Substitutions in a minibinder against a Sphaerobacter phosphoesterase

The target was a phosphoesterase from Sphaerobacter, possibly a single domain of it.

Target sequence: MPAPEQLSEIETFPAPITVGVVADTHLSARAAARAGLPAPLLAGLRGVDLILHAGDVTSPEALALFEALAPVRAVQGNNEDPALRMRLPRIRYFRFGNFTAGLMHGHDVERMTARQAAEHTLGGRVDVAIFGHSHRPVCEWSDGTLFFNPGSPTQKRWEPRYSYGIIRFTDTIQPELRFFDP

Starting binder sequence: MIEVEARMTRRFIRRFQQILAGSKAPEITLIMRNNRLIVKDDGSLPEAELERLRAELEEAAKQ

Modelled complex:
Amino acid sequence: MPAPEQLSEIETFPAPITVGVVADTHLSARAAARAGLPAPLLAGLRGVDLILHAGDVTSPEALALFEALAPVRAVQGNNEDPALRMRLPRIRYFRFGNFTAGLMHGHDVERMTARQAAEHTLGGRVDVAIFGHSHRPVCEWSDGTLFFNPGSPTQKRWEPRYSYGIIRFTDTIQPELRFFDP
Amino acid sequence: MIEVEARMTRRFIRRFQQILAGSKAPEITLIMRNNRLIVKDDGSLPEAELERLRAELEEAAKQ
């Protein structure tokens, strides 16, 4: 359940807006410097107005790679370097035109999956609940809330392909899941 | 471009990714628009491969 004061600090953006959505990139400072971001991800995020990172950025250097593409808003996951963990909030709230959104990782509700944690924390309270943690893409409506997990563009685990998201906010919410191979 | 009438459920997304694993397209985008699903490739696939992919996706959408 979000704290009342966090809801009062909603960051507002006018629509239309194109938002890139990533999570669980897990790039150490060394990996960020050596490899950077996958080329399909760079190409796909080119020209977005804002990038949301649902946690497990890992290093400030990785965050900087995204910041070179667009303004970034990130939340703390469970695998962050200490300096970055101290900088990132656990939840962020937004208003995109007439729609509200929440951004969280999904690791910090005991005995819940990431999807359950997103439901518990944001379900019915926002129009879009964006989360990560599971590395599994999700795009589903439930009781008036769109639950969106972009998966991971760098650590697909058991998923067949790497993934990330784009959400366009106009007079509607237009989610996209994008998939690519290494 | 493939347009398929399907709901973007967890089951469909998993089946979609399995179908794509057999595809030679380097990038595929799945767009939900008003309960319709649009699948875009990067334009690099031969026509025969596109038709095979369409047939598989249409079959998956019925389930």

All structures and changes in binding described here were predicted by computation, and none was measured.

The first variant, R14D/I31D, was predicted to be damaging. It reversed a charge in the binder's first helix and replaced a hydrophobic residue in its second strand with aspartate, which generally suits strands poorly. Neither the starting design nor the variant could be placed reliably on the target, so contacts offered no explanation. The starting design remained the current lead.

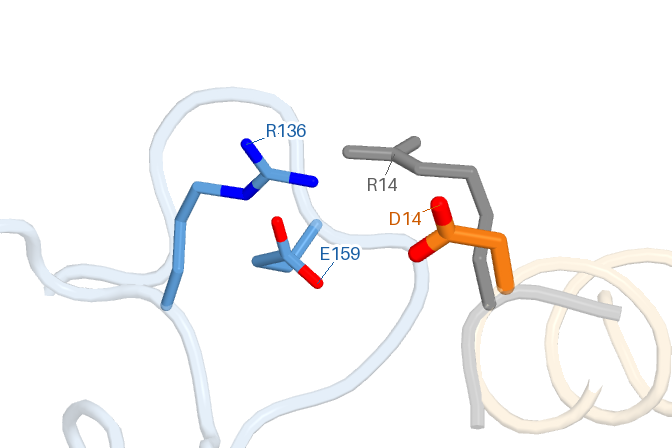
Binder substitution R14D with target residues R136 and E159, showing the old side chain in gray, the new one in orange and the target's residues in blue. Throughout, dashed lines are the polar contacts of just the one model drawn; a bond that most other predictions lack is treated as absent in the text.

M8V/R14N was predicted to be tolerated, with essentially no change. A loop methionine became a shorter, branched valine, and the helix arginine became a neutral amide. The binding mode stayed uncertain, and the variant was not carried forward.

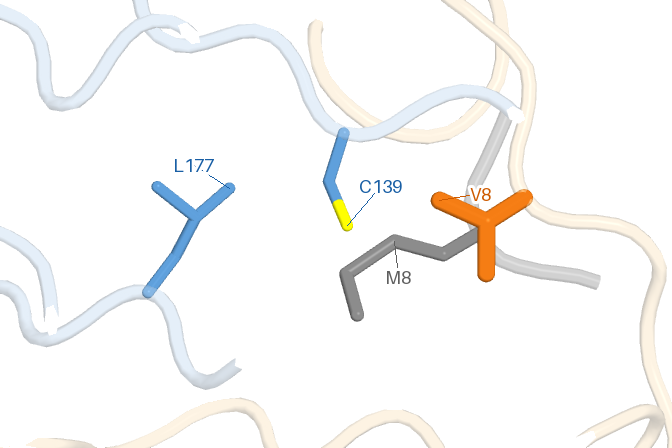
Binder substitution M8V with target residues C139 and L177.

With L20I/L30Q, predicted affinity was lower than for the starting design. Isoleucine brought branching close to the backbone of the first helix, while glutamine made a hydrophobic position in the second strand polar. Either could have strained the binder's fold, but there was no dependable complex from which to judge.

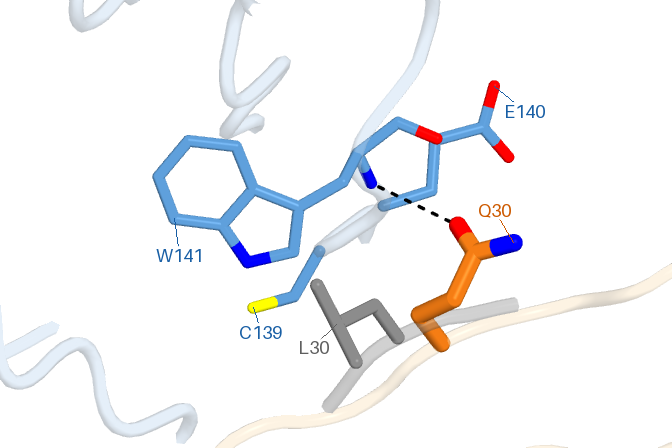
Binder substitution L30Q, with the two binders superimposed, beside target residues C139, E140 and W141.

M8V/Q17V made the modelled interaction weaker. Again the binder had no well-defined position on the target. Since M8V had been part of a tolerated pair, suspicion fell on Q17V, which exchanged a hydrogen-bonding side chain in the first helix for one less suited to helices. This remained an inference, as neither substitution was tried alone.

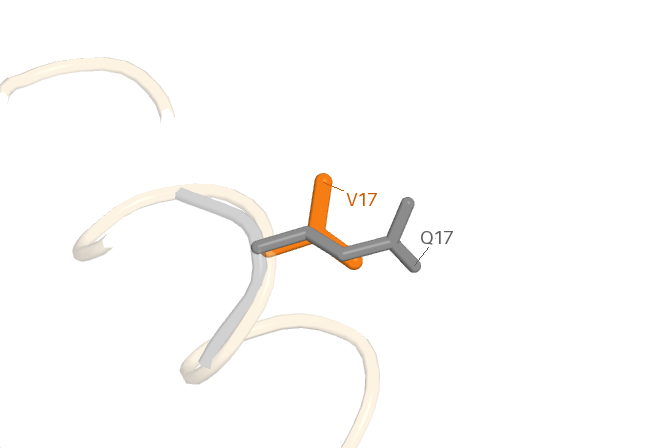
Binder substitution Q17V, with the two binders superimposed and no target residue near enough to draw.

The next pair, I28L/I31Y, was predicted to be damaging. Both substitutions lay in the second strand and replaced isoleucine, one with its isomer and the other with a large aromatic residue. With the placement uncertain before and after, the loss could not be traced to a contact.

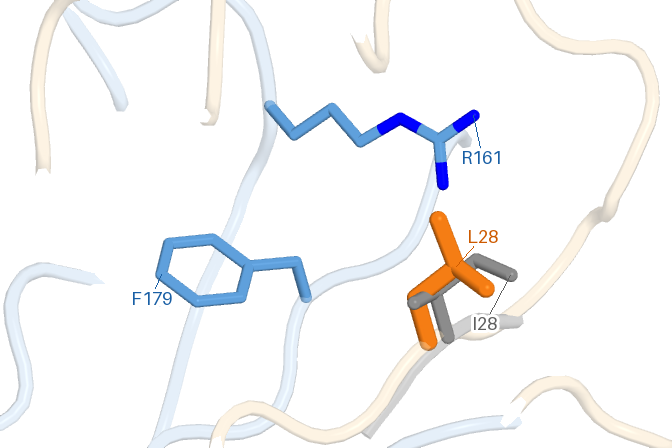
Binder substitution I28L with target residues R161 and F179.

For M8L/A25D/I28F, predicted affinity was lower. The variant kept one loop position hydrophobic, put a negative charge at another and enlarged a side chain in the second strand. No trustworthy binding mode emerged to explain the result, and the starting design was still the current lead.

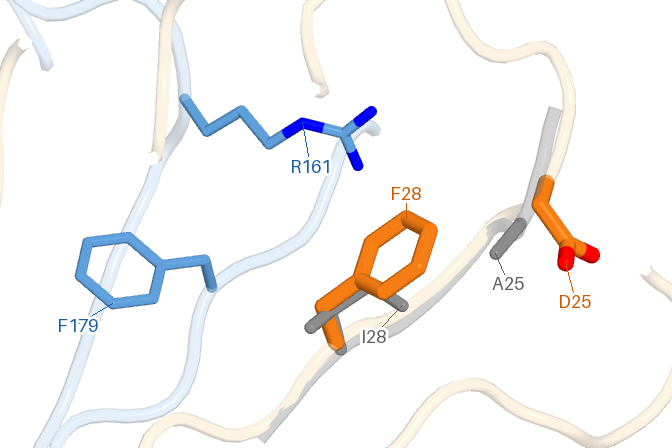
Binder substitutions I28F and A25D with target residues R161 and F179.

I13L/E56Q made the modelled interaction much stronger and became the current lead. For the first time, the binder took a well-defined position on the target. Its L13, in the first helix, rested against a hydrophobic patch formed by target P137, V138 and L177, whereas its Q56, in the second helix, made no consistent contact. Leucine favors helices more than isoleucine does and branches farther from the backbone, so it may have both steadied the helix and fitted the patch better. That made I13L the likelier cause, although an indirect effect of removing the charge at position 56 could not be excluded.

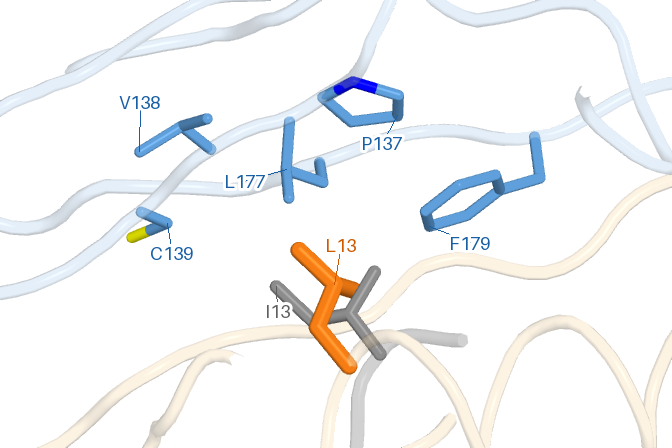
Binder substitution I13L with target residues P137, V138, C139, L177 and F179.

Q17V/M32G was predicted to be severely damaging, and the current lead was kept. In the lead, binder Q17 hydrogen-bonded to target E159 and lay against P137, P160 and F179. Binder M32, in the second strand, touched target C139, W141 and P175 and shared a backbone hydrogen bond with P175. The variant no longer had a reliable placement. Valine could not supply glutamine's side-chain hydrogen bond, and glycine had no side chain to pack, so this variant alone could not apportion the loss.

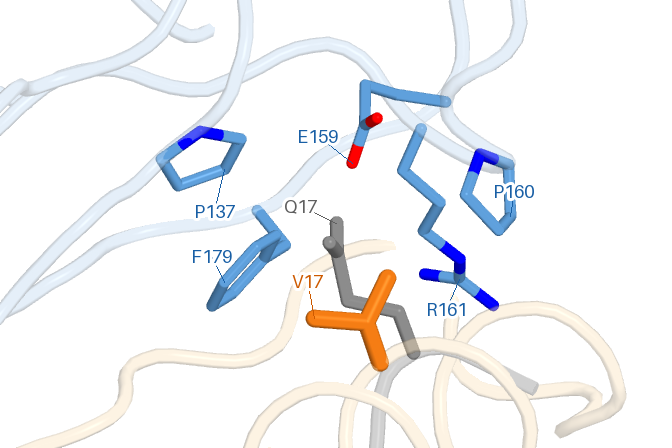
Binder substitution Q17V, with the two binders superimposed, beside target residues P137, E159, P160, R161 and F179.

Predicted affinity was higher with R14N/G22N/T29S/I31K, and all four substitutions were carried forward. In the second strand, binder S29 kept threonine's contacts with target E176 and R178 and added a hydrogen bond to E176. Binder K31 lay against that same glutamate, as isoleucine had, and brought a complementary charge, though no salt bridge was seen. In the first helix, N14 only grazed target R136, where arginine had made no lasting contact, and position 22 remained without a steady partner. Binder M32 lost its contact with target C139. A better polar match around E176 was a plausible source of the gain, but no substitution was isolated.

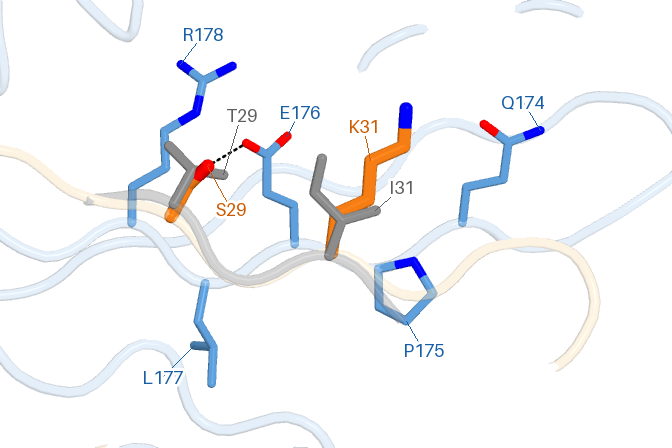
Binder substitutions T29S and I31K with target residues Q174, P175, E176, L177 and R178.

With R10A/F16L/A21I/E27S, the modelled interaction became far weaker. In the current lead's first helix, R10 formed a salt bridge with target E140 despite sitting near the like-charged target R115, F16 lay against target F179, and A21 met target P160. Binder E27, in the second strand, touched target P40. The variant could not be placed with confidence and was dropped. Losing the salt bridge, giving up an aromatic pairing or crowding the proline with a larger side chain could each have contributed, as could shortening residue 27.

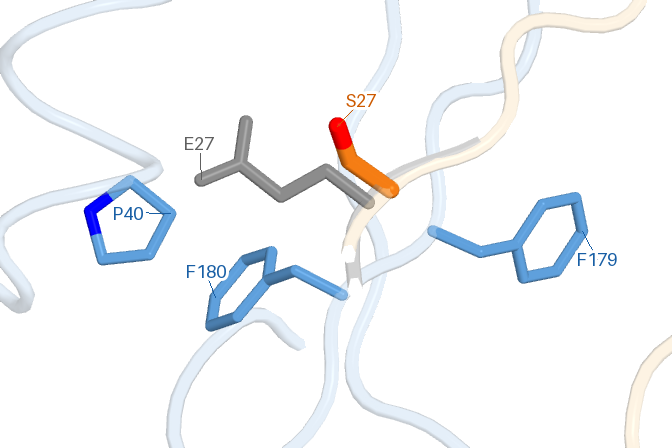
Binder substitution E27S with target residues P40, F179 and F180.

R10D/L20D sharply lowered predicted affinity and was not kept. Binder R10 had paired with target E140, while binder L20 had leaned on target R161 and F179 and hydrogen-bonded to R161 through its backbone. Aspartates might have seemed good partners for the nearby target R115 and R161, yet the defined binding mode disappeared. Possibly D10 was repelled by E140, and D20 put a charge where the ring of F179 favored a nonpolar neighbor. Two aspartates may also have destabilized the first helix.

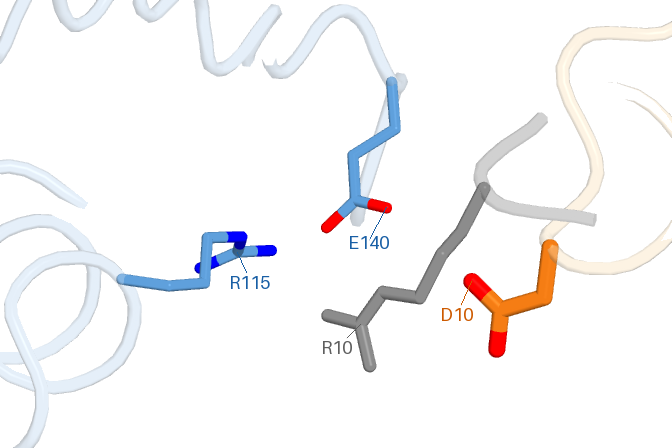
Binder substitution R10D, with the two binders superimposed, beside target residues R115 and E140.

The variant N14D/Q17N/E27K/S29R was predicted to be highly damaging, leaving the current lead unchanged. The binder shifted to a different arrangement on the target. Its Q17 had hydrogen-bonded to target E159 and contacted P160 and F179, but the shorter N17 merely brushed target D143 and G144. Binder D14, K27 and R29 found no steady partners, giving up the light touch on target R136, the contact with P40 and the interactions with E176 and R178, respectively. Asparagine may have been too short to reach E159, and arginine at 29 may have been too bulky or too positive beside R178.

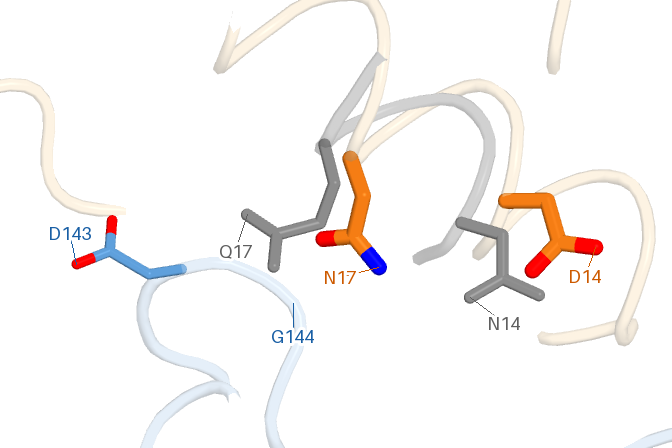
Binder substitutions Q17N and N14D, with the two binders superimposed, beside target residues D143 and G144.

L20V/P26G/N35D was predicted to be advantageous and became the current lead. Binder V20 retained the backbone hydrogen bond to target R161 but lacked leucine's packing against R161 and F179. In the binder's loops, G26 kept the backbone hydrogen bond that proline had made with target D181, and position 35 had no consistent contact before or after. The contacts therefore did not explain the gain, although glycine might have let the loop settle more easily. Leucine's bulk at position 20 appeared dispensable in this combination.

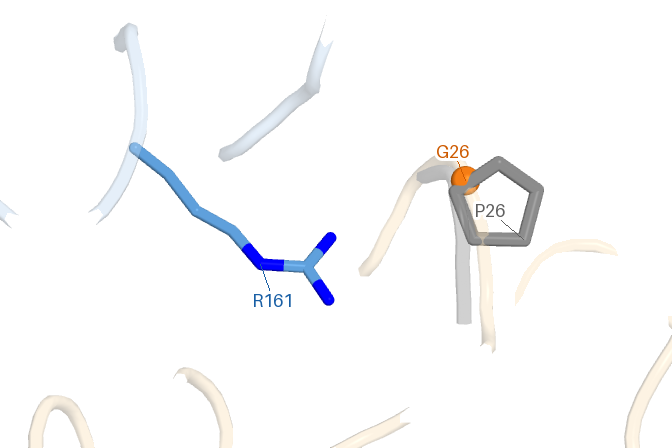
Binder substitution P26G with target residue R161.

M32G/R33V made the modelled interaction stronger, and both substitutions were retained. Binder G32 lost methionine's packing against target W141 and P175 but preserved the backbone hydrogen bond with P175. Binder V33 touched target Q174, as arginine had, and binder L13 gained a contact with target C139. Valine's preference for strands may have helped, or removing methionine may have made room for L13. M32G had earlier accompanied Q17V in a large predicted loss, so this result pointed toward Q17V as the cause there, with the caveat that the surrounding sequence had since changed.

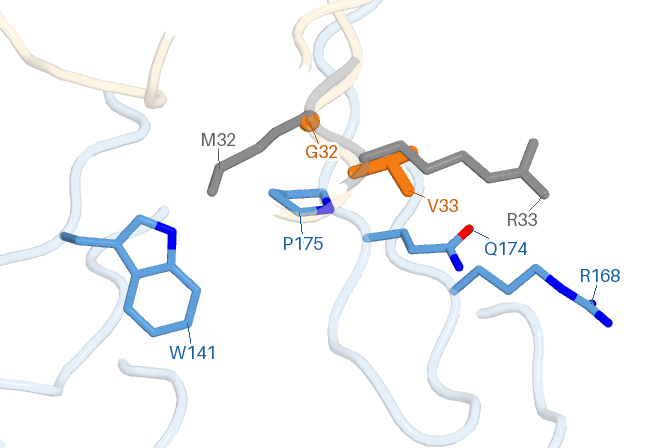
Binder substitutions M32G and R33V with target residues W141, R168, Q174 and P175.

For R10Y/S23Q/L30A/G32S, predicted affinity was much lower. The variant had no dependable placement and was discarded. Tyrosine could not reproduce the salt bridge from binder R10 to target E140. The other positions had made hydrogen bonds through their backbones, loop residue S23 with target R161, and strand residues L30 and G32 with target L177 and P175. Such bonds need no particular side chain, but the substitutions could have altered the fold that positioned them. Every variant that replaced R10 fared far worse, which suggested that it mattered, though it was never changed alone.

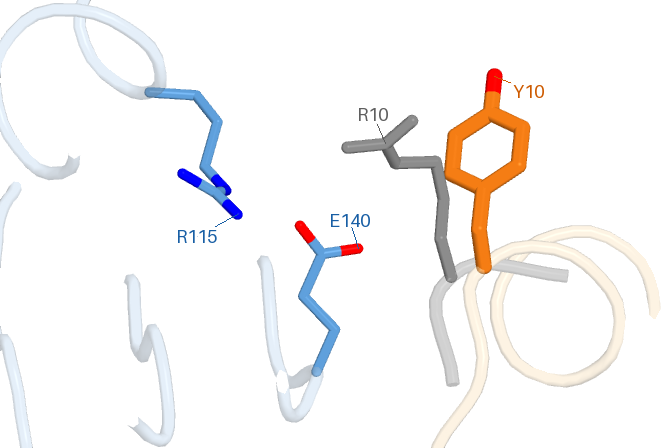
Binder substitution R10Y, with the two binders superimposed, beside target residues R115 and E140.

The best design overall carried I13L/R14N/L20V/G22N/P26G/T29S/I31K/M32G/R33V/N35D/E56Q. Its predicted affinity was far higher than that of the starting design, and its interface was modelled with confidence.

Final binder sequence: MIEVEARMTRRFLNRFQQIVANSKAGEISLKGVNDRLIVKDDGSLPEAELERLRAQLEEAAKQ

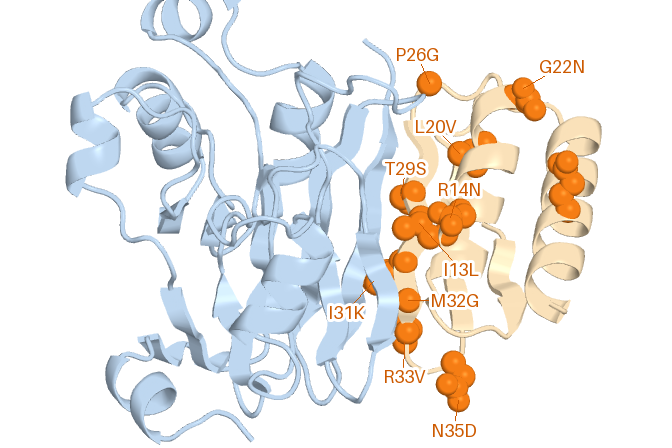
The whole final complex, with the target in pale blue, the binder in pale orange and the side chains that differ from the start as orange spheres.

The predictions favored a binder that laid a strand alongside the target's own, with backbone hydrogen bonds from binder G26, I28, L30 and G32 to target D181, F179, L177 and P175, respectively. Along that strand, the preferred combination had a small hydrogen-bonding residue at binder position 29 and lysine at 31, both beside target E176, followed by glycine at 32 and valine at 33. The backbones of binder V20, S23 and A25 also held target R161.

On the binder's first helix, the predictions favored leucine at 13 against target V138, C139 and L177, with loop residue M8 also covering C139. They favored keeping arginine at 10 for target E140, an aromatic ring at 16 for F179, glutamine at 17 for E159, a nonpolar residue at 20 and a small one at 21 beside P160. The changes to avoid were replacing binder R10, shortening Q17 or making it hydrophobic, putting aspartate at 20 or arginine at 29, and making L30 small or polar. Each of these preferences was inferred from substitutions made in groups.